The target is a DUF59 domain-containing protein from Bacteria, and the sequence shown may be one domain of it. DUF59 domains are found in proteins linked to iron-sulfur cluster assembly.

Target sequence: MDASREESPSPPPPDSALAAAPNPGAAPAPAGGPTAPTEQQVWEVLRTCYDPEIPVNIVDLGLVYDIDLRGSTVNLKMTLTAPGCHLGGQIAGDVQTKILSLDGIEEANVELVWDPPWHPSMISAAGKKILGLE

The binder is a minibinder of 66 residues.

Starting design: DEEEIYKLAYEILKKLSERYPGGSKRMESLADFFLQIFEEQREKGKSREEIIEKLEKLAEKFFKRQ

A model of the two together, with the target as the first chain:
């Protein structure tokens, strides 16, 4: 009987970058395929995505609500600063394209969500500095 | 009273957007963002004068770069 089932972490618990602590018994999953993507790489790519009207990346604007990386698939929940913004589909498409540029990502699903509604308090300290709001 | 503050903020932003080329079109797409900033600053207890100054500086950053 193969013991590999016992070593696989359960899918629901955060077993990746959320805990931040490296697992000393786990090989760093450096190459599950040609290059295994990491959640950190997804965050880094998202920091290169900008709102076309607001000169701050979407991470520092507080628009990214959830990242779920499963193998070669990224499921992203994000919002916009205003519901019904006519640029929402464009922003989501640009984000999807950038995530798909990562080695090892075969599918990227970007879902626009409206709950909770975005609020300026979600802007990071770095975002507020860029906007001059400190 | 909240509606009156929103109307004031909107009029200020509209006047500022008119100072810069293309600013009026961008104002329409950014109005909700700017008004939410105004309301957050008001909830933090900033005076009207402080909020107007911040909004003017923010609008300059958004519109001058066009």
């Amino acid at each position: 009987m193969d013991a590999s089932r016992e070593e696989s972490p359960s899918p629901p618990p955060p077993d990746s970058a959320l805990a931040a602590a490296p697992n000393p018994g786990a090989a760093p999953a450096p190459a599950g395929g040609p290059t295994a993507p990491t959640e950190q790489q997804v965050w880094e790519v998202l920091r290169t995505c900008y709102d076309p009207e607001i000169p701050v990346n979407i991470v520092d604007l507080g628009l990214v609500y959830d990242i779920d990386l499963r193998g070669s698939t990224v499921n992203l929940k994000m919002t916009l600063t205003a519901p019904g913004c006519h640029l929402g589909g464009q922003i989501a498409g640009d984000v999807q394209t950038k995530i798909l540029s990562l080695d090892g990502i075969e599918e990227a699903n970007v879902e626009l969500v409206w709950d909770p509604p975005w609020h300026p308090s979600m802007i990071s300290a770095a975002g507020k500095k860029i906007l001059g709001l400190e | 009273d909240e509606e009156e503050i929103y109307k004031l903020a909107y009029e200020i932003l509209k006047k500022l957007s008119e100072r810069y080329p293309g600013g009026s079109k961008r104002m329409e797409s950014l109005a909700d963002f700017f008004l939410q900033i105004f309301e957050e600053q008001r909830e933090k207890g900033k005076s009207r004068e402080e909020i107007i100054e911040k909004l003017e500086k923010l609008a300059e950053k958004f519109f001058k770069r066009q």

Everything said here about structure and binding is computed, and nothing has been measured.

In the modelled complex, the starting design meets the target mainly through its helices 2 and 3. On helix 2, the binder's Phe33 lies against the target's Ile54, Thr81 and Trp118. Further along, Gln36 rests on the target's Trp118 and Pro120 and hydrogen-bonds to the backbone of Thr81, while Ile37 covers the target's Pro120 and Leu133. Glu40 touches the target's His119 and Pro120, hydrogen-bonds to the backbone of Ser121 and forms a salt bridge with Lys128. The binder's Lys44 sits near that same target lysine, like charge beside like.

At the start of helix 2, Leu30 leans on the target's Glu53 and Asp32 on its Ala82. Arg26, in the loop before the helix, pairs with the target's Glu53 through a salt bridge and a hydrogen bond to its backbone. On helix 3, Leu58, Lys61 and Phe62 gather around the target's Leu131; Lys61 also hydrogen-bonds to the backbone of Ile130, and Phe62 reaches Ile54 and Pro55. This design is the first parent sequence.

### Variant 1: Gln36 to Arg with Gln41 to His

Swapping Gln36 to Arg and Gln41 to His, both on helix 2, gives a variant that is disfavored by the calculation, so the parent sequence stands. In the parent, Gln36 rests on the target's Trp118 and Pro120 and hydrogen-bonds to the backbone of Thr81, whereas Gln41 only grazes the target's Leu133. The model offers no trustworthy placement for the variant, so the new contacts cannot be read. A charged arginine is probably a poor match for the tryptophan and proline surface, but the two swaps come together and neither can be blamed alone.

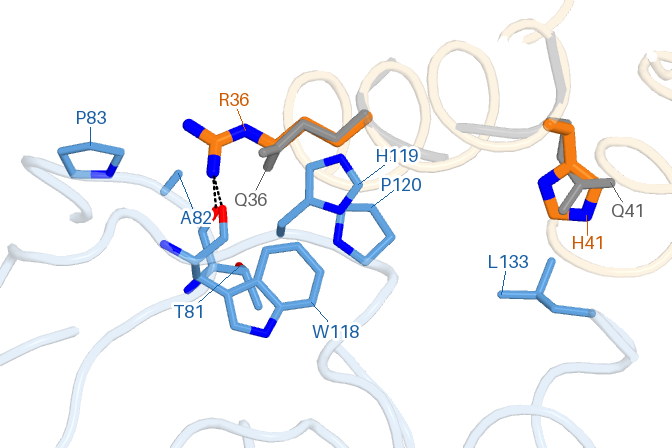
The swaps Gln36 to Arg and Gln41 to His near the target's Thr81, Trp118, Pro120 and Leu133, with the old side chains gray, the new ones orange and the target's residues blue. In every panel, a dashed line is a polar contact in that particular model; the description keeps to bonds found in a majority of the models.

### Variant 2: Phe33 to Ile

Phe33, on helix 2, is swapped to Ile, and the calculation disfavors the result; the parent sequence is kept. The phenylalanine lies against the target's Ile54, Thr81 and Trp118. With isoleucine in its place, the binder has no reliably modelled position on the target. Isoleucine is still apolar, but it is smaller and has no aromatic ring, which likely leaves this mostly apolar patch less well covered.

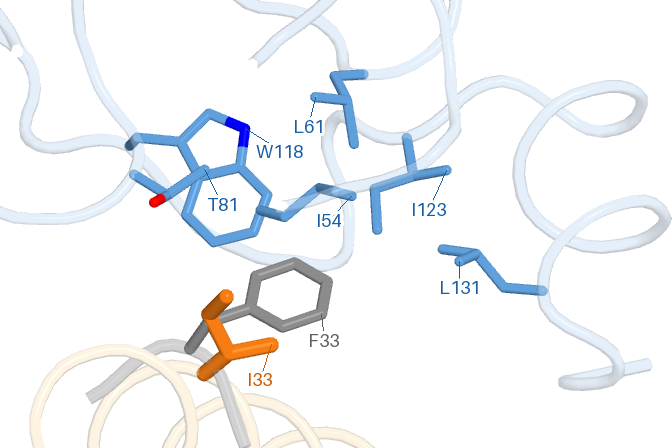
The swap Phe33 to Ile, laid onto the earlier design's pose, with the target's Ile54, Thr81 and Trp118.

### Variant 3: Glu43 to Gln

The swap of Glu43 to Gln, toward the end of helix 2, is neither favored nor disfavored by the calculation, and the parent sequence is not replaced. Glu43 makes only a marginal contact with the target's His119, and Gln43 makes no lasting one. The swap removes a negative charge while keeping a polar side chain of similar size. Since so little contact exists here to begin with, a neutral outcome is unsurprising.

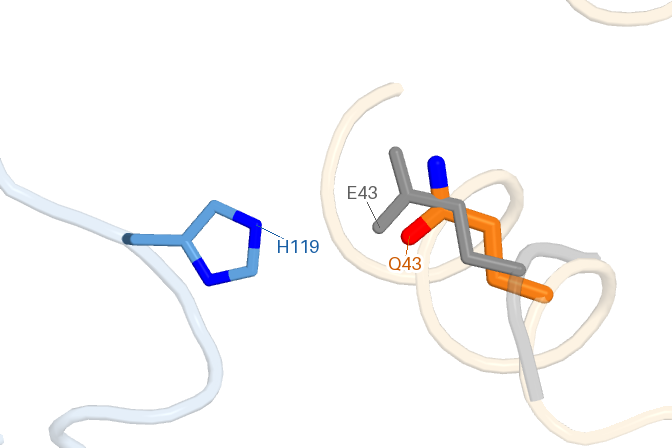
The swap Glu43 to Gln beside the target's His119.

### Variant 4: Asp32 to Pro

Asp32 to Pro, near the start of helix 2, leaves the calculation essentially indifferent, and the parent sequence carries on. The aspartate rests on the target's Ala82; the proline just touches it. Two contacts elsewhere also disappear from the model: the salt bridge between the binder's Arg26 and the target's Glu53, and the hydrogen bond from Gln36 to the backbone of the target's Thr81. The contacts alone would suggest a penalty, and they do not explain why none appears.

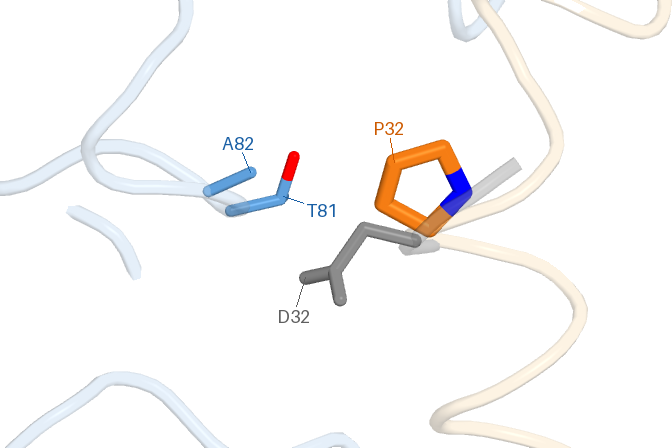
The swap Asp32 to Pro near the target's Thr81 and Ala82.

### Variant 5: Glu40 to Ser with Arg65 to Tyr

Here Glu40 on helix 2 becomes Ser and Arg65 on helix 3 becomes Tyr, a pair disfavored by the calculation; the parent sequence remains in place. Glu40 touches the target's His119 and Pro120, hydrogen-bonds to the backbone of Ser121 and pairs with the positive charge of Lys128. Arg65 has only a glancing contact with the target's Pro55. The variant's position on the target is too uncertain to interpret. Serine is short and uncharged, so it cannot replace the salt bridge, which may account for part of the loss, though the tyrosine's share is unknown.

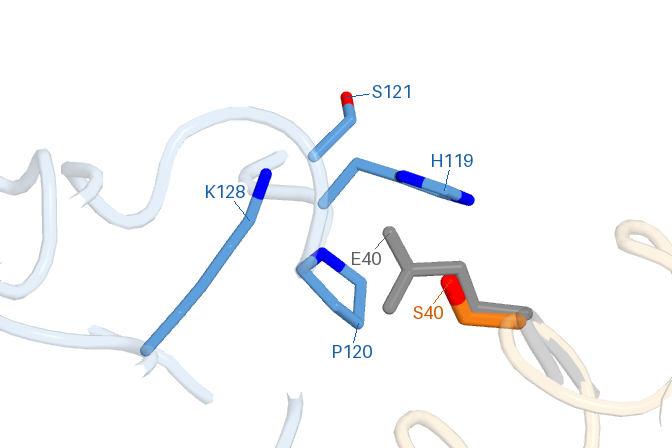
The swap Glu40 to Ser near the target's His119, Pro120, Ser121 and Lys128.

### Variant 6: Phe33 to Arg

With Phe33 swapped to Arg, the variant is disfavored by the calculation, and the parent sequence goes forward unchanged. The swap puts a positive charge where an aromatic ring had covered the target's Ile54, Thr81 and Trp118. No dependable arrangement of the complex emerges. Arginine is long enough to reach widely, but its charge is probably costly to bury against isoleucine and tryptophan.

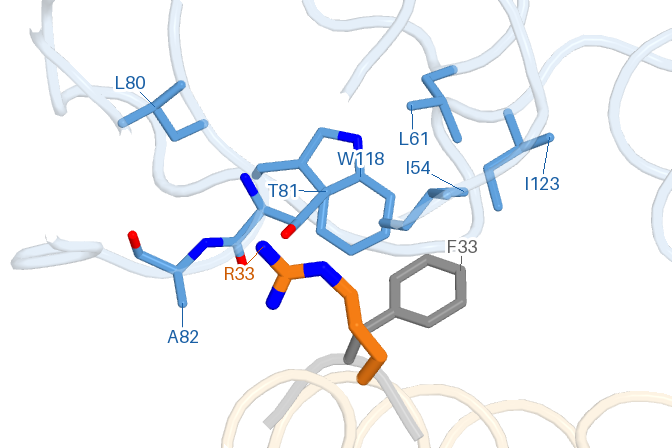
The swap Phe33 to Arg, laid onto the earlier design's pose, with the target's Ile54, Thr81, Ala82 and Trp118.

### Variant 7: Asp32 to Ala

Asp32 to Ala makes no real difference in the calculation, so the parent sequence is retained. The small alanine loses the aspartate's contact with the target's Ala82. The model also drops the binder's Leu30 from the target's Glu53 and the hydrogen bond from Gln36 to the backbone of Thr81. As with proline at this position, the listed losses do not explain the flat result, though the side chain at position 32 seems to matter little by itself.

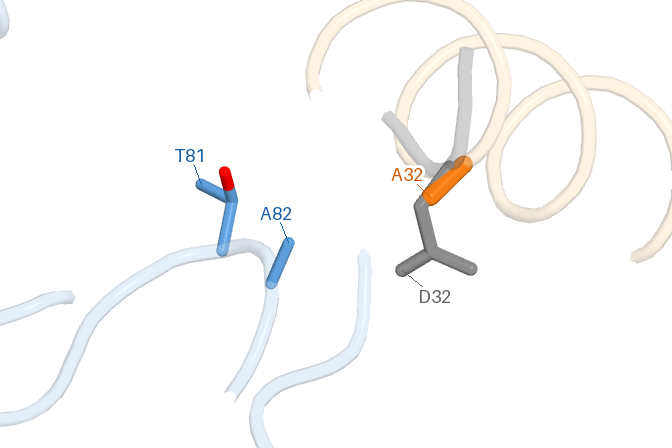
The swap Asp32 to Ala near the target's Thr81 and Ala82.

### Variant 8: Asp32 to Met with Phe33 to Ile

Neighbors on helix 2 change together, Asp32 to Met and Phe33 to Ile, and the calculation disfavors the pair; the parent sequence keeps its place. Asp32 had touched the target's Ala82, and Phe33 had covered Ile54, Thr81 and Trp118. The new side chains cannot be placed with any assurance. Phe33 to Ile is disfavored by itself, so losing the ring is a likely contributor. Whatever methionine adds at position 32, it does not rescue the variant.

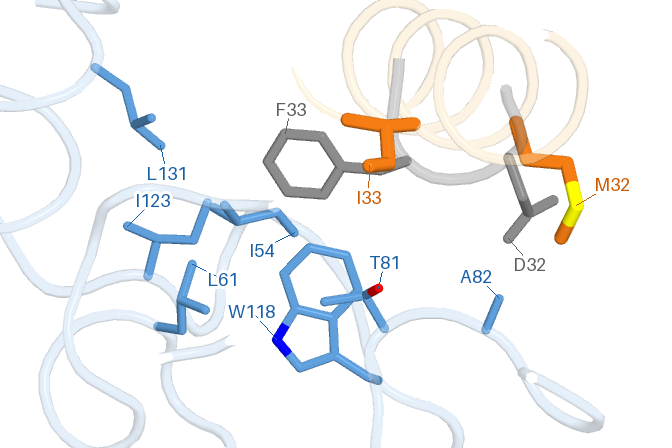
The swaps Asp32 to Met and Phe33 to Ile, laid onto the earlier design's pose, with the target's Ile54, Thr81, Ala82 and Trp118.

### Variant 9: Phe62 to Ile

Phe62, on helix 3, is swapped to Ile, and the variant is strongly favored by the calculation; it becomes the new parent sequence. The phenylalanine had lain against the target's Ile54, Pro55 and Leu131. The isoleucine touches only lightly, at Glu53, Ile54 and Pro55. Contacts appear elsewhere: the binder's Arg26 now lies along the target's Glu53, Gln41 hydrogen-bonds to the backbone of Leu133, and Lys54 to the backbone of Glu134. The smaller side chain may let the rest of the binder settle more closely, since its own contacts have weakened.

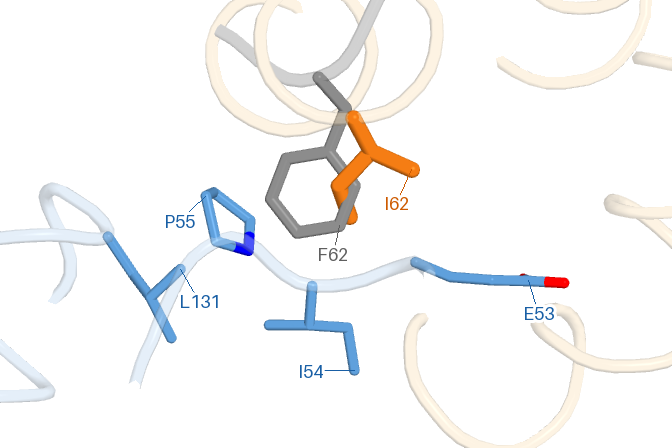
The swap Phe62 to Ile near the target's Glu53, Ile54, Pro55 and Leu131.

### Variant 10: Leu30 to Phe with Ile62 to Val

Leu30 on helix 2 becomes Phe while Ile62 on helix 3 becomes Val, and the combination is disfavored by the calculation. The parent sequence, with Ile62, is kept. Leu30 had rested on the target's Glu53 and Ile54, but Phe30 only brushes Glu53. Val62 keeps faint contact with Glu53 and Pro55 and loses Ile54. The binder's Arg26 also leaves the target's Glu53, and Lys54 gives up its hydrogen bond to the backbone of Glu134. Perhaps the larger ring at 30 and the shorter side chain at 62 both fit less well, but the pair does not separate them.

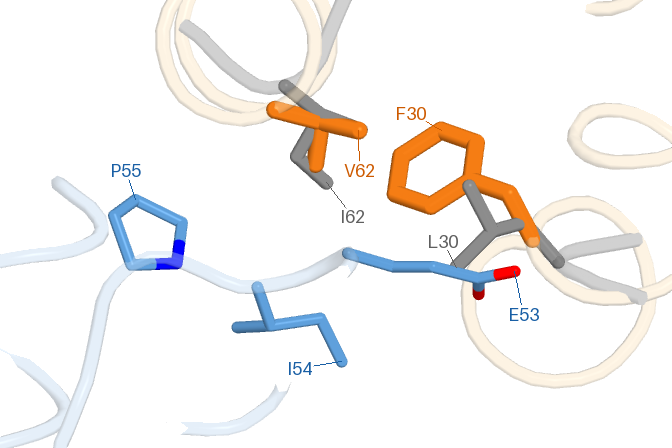
The swaps Leu30 to Phe and Ile62 to Val near the target's Glu53, Ile54 and Pro55.

### Variant 11: Phe33 to Trp

The swap Phe33 to Trp is strongly disfavored by the calculation, leaving the parent sequence as it was. Tryptophan is aromatic and largely apolar, like the phenylalanine that covers the target's Ile54, Thr81 and Trp118, but it is bulkier. The model does not place the variant convincingly. An inference consistent with the other swaps here is that the site suits a ring of phenylalanine's size and has little room for a larger one.

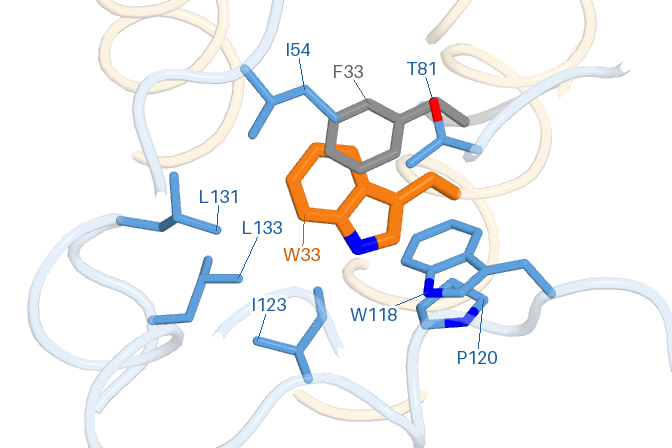
The swap Phe33 to Trp near the target's Ile54, Thr81, Trp118 and Pro120.

### Variant 12: Leu30 to Val with Glu40 to Arg

Two helix 2 positions change, Leu30 to Val and Glu40 to Arg, and together they are strongly disfavored by the calculation; the parent sequence is not displaced. Leu30 rests on the target's Glu53 and Ile54, while Glu40 holds the salt bridge with Lys128 and the hydrogen bond to the backbone of Ser121. The variant yields no reliable picture of the interface. Arginine would set a positive charge near the target's lysine, a probable source of repulsion, although the valine may contribute too.

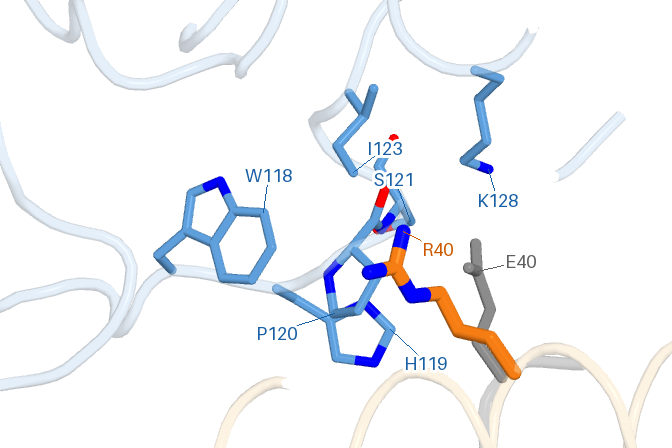
The swap Glu40 to Arg, laid onto the earlier design's pose, with the target's His119, Pro120, Ser121 and Lys128.

### Variant 13: Phe33 to Ile with Ile62 to Asn

Phe33 to Ile on helix 2 and Ile62 to Asn on helix 3 form a pair that the calculation strongly disfavors, and the parent sequence holds. Phe33 covers the target's Ile54, Thr81 and Trp118, and Ile62 lightly touches Glu53, Ile54 and Pro55. How the variant would sit is left unresolved. The loss of the aromatic ring likely hurts, as it does when made alone in the earlier parent, and polar asparagine may suit the neighborhood of Ile54 and Pro55 poorly. Its separate effect is not known.

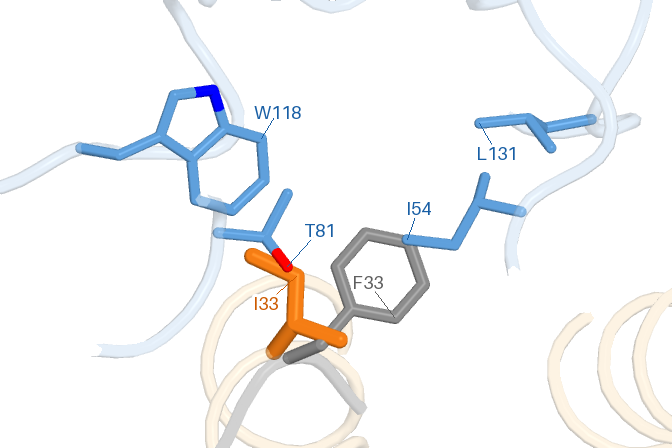
The swap Phe33 to Ile, laid onto the earlier design's pose, with the target's Ile54, Thr81, Trp118 and Leu131.

### Variant 14: Phe33 to His

Phe33 to His is strongly disfavored by the calculation, and the parent sequence is carried on. Histidine keeps an aromatic ring, but a smaller and more polar one, facing the target's Ile54, Thr81 and Trp118. The resulting pose cannot be trusted in detail. Aromaticity alone therefore seems insufficient: the patch probably also needs the side chain to be apolar.

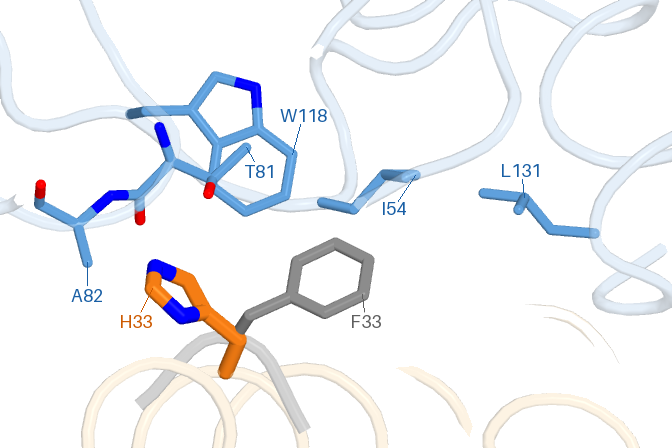
The swap Phe33 to His, laid onto the earlier design's pose, with the target's Ile54, Thr81, Ala82 and Trp118.

### Variant 15: Leu30 to Ile

Changing Leu30 to Ile leaves the variant level with the parent sequence in the calculation, and the parent is kept. Leu30 rests on the target's Glu53 and Ile54; Ile30 stays on Glu53 but loses Ile54. The two side chains are equally apolar and nearly the same size, which plausibly explains why the exchange matters so little.

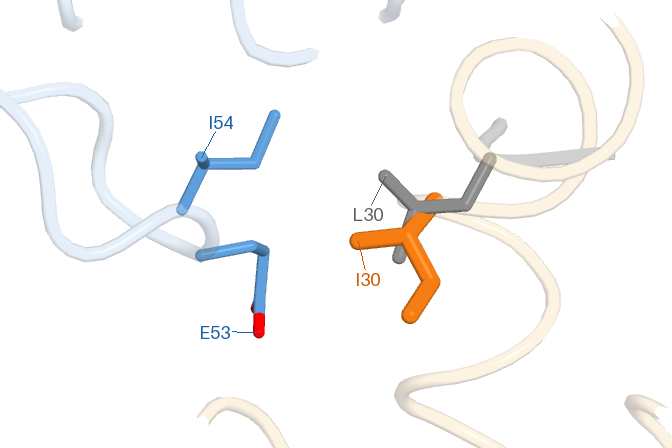
The swap Leu30 to Ile near the target's Glu53 and Ile54.

### Variant 16: Glu40 to Tyr

Glu40, on helix 2, is swapped to Tyr, and the calculation strongly favors the variant, which becomes the new parent sequence. The glutamate's salt bridge with the target's Lys128 and its hydrogen bond to the backbone of Ser121 are gone. In exchange, the tyrosine lies across the target's His119, Pro120, Ser121 and Lys128. A large aromatic side chain probably covers this mixed surface better than a smaller charged one.

The binder's loop also draws in: Ser24 hydrogen-bonds to the target's Glu53, Lys25 does so through its own backbone, and Arg26 gains a salt bridge with Asp51. Meanwhile Leu30 leaves Glu53, Lys44 is no longer close to Lys128, and Lys54 loses its hydrogen bond to the backbone of Glu134.

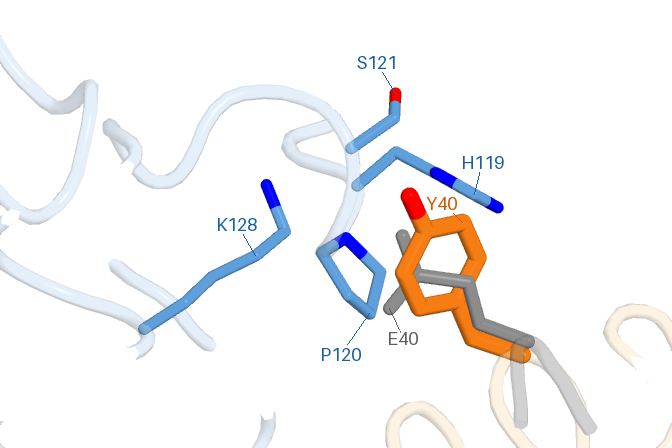
The swap Glu40 to Tyr near the target's His119, Pro120, Ser121 and Lys128.

### Variant 17: Gln36 to Leu with Lys54 to Ile

Gln36 on helix 2 becomes Leu and Lys54 on helix 3 becomes Ile; the calculation favors the pair, and it replaces the parent sequence. Leu36 stays on the target's Trp118 and Pro120 but gives up the hydrogen bond to the backbone of Thr81. Ile54 trades a hydrogen bond to the backbone of the target's Gly132 for faint contact with Gly132 and Leu133. Both swaps put apolar side chains near largely apolar target residues, which may outweigh the lost hydrogen bonds. How the benefit divides between them is unknown.

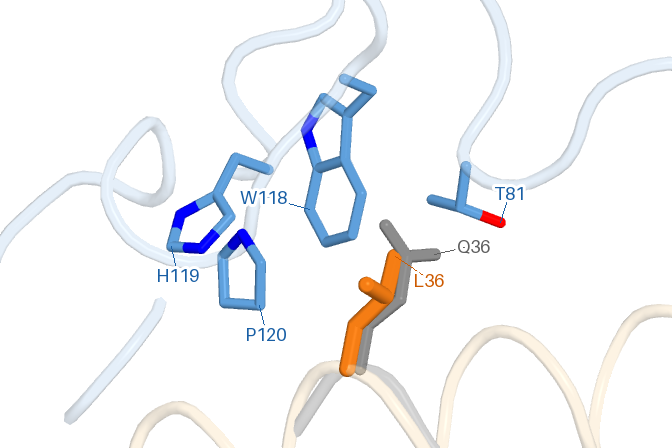
The swap Gln36 to Leu near the target's Thr81, Trp118, His119 and Pro120.

### The final sequence

The last variant is also the best of the series, and it is strongly favored by the calculation over the starting design. It differs from the start by Gln36 to Leu, Glu40 to Tyr, Lys54 to Ile and Phe62 to Ile.

Final design: DEEEIYKLAYEILKKLSERYPGGSKRMESLADFFLLIFEYQREKGKSREEIIEILEKLAEKIFKRQ

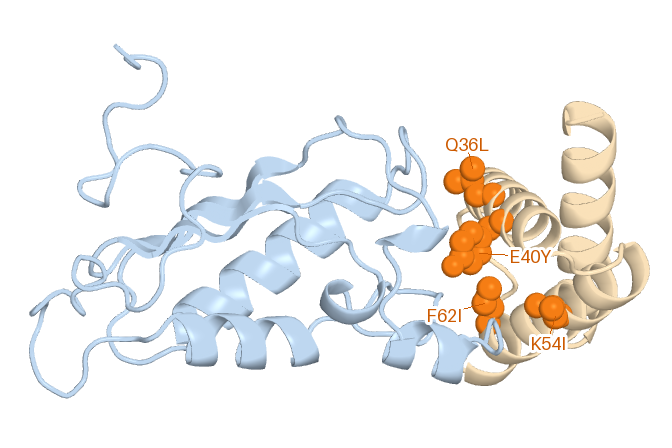
The whole final complex, with the target pale blue, the binder pale orange and the side chains that differ from the start shown as orange spheres.

### What this target wants from a binder

The predictions favor a helix that lays an apolar and aromatic face on the target's Trp118 and Pro120, supported by a polar loop and a second helix. Position 33 gives the clearest lesson. Phenylalanine is preferred over isoleucine, arginine, tryptophan and histidine, each tested alone, so the site appears to want an apolar ring of that size.

At position 40, tyrosine is the favored choice, spread over the target's His119, Pro120, Ser121 and Lys128. Glutamate is workable through its salt bridge. Serine and arginine appear only in disfavored pairs, so the case against them is weaker, though a positive charge beside Lys128 is a sensible thing to avoid. At position 36, leucine belongs to a favored pair and arginine to a disfavored one, which hints at an apolar side chain against Trp118 and Pro120 without proving it.

On helix 3, position 62 favors isoleucine over phenylalanine. Valine and asparagine there occur only in disfavored pairs. Leu58 and Lys61, near the target's Ile130 and Leu131, and Ile37, against Pro120 and Leu133, keep their contacts in the final model but are never varied, so their importance is inferred from position alone.

The target's Asp51 and Glu53 are acidic, and the binder's Arg26 pairs with both in the final model, which makes a positive charge in that loop worth keeping. Positions 32 and 43 tolerate the single swaps tried, as position 30 does isoleucine, so they offer freedom more than gain. The broader caution is that counting a side chain's own contacts can mislead: Ile62 touches less than the phenylalanine it replaces, yet the calculation strongly favors it.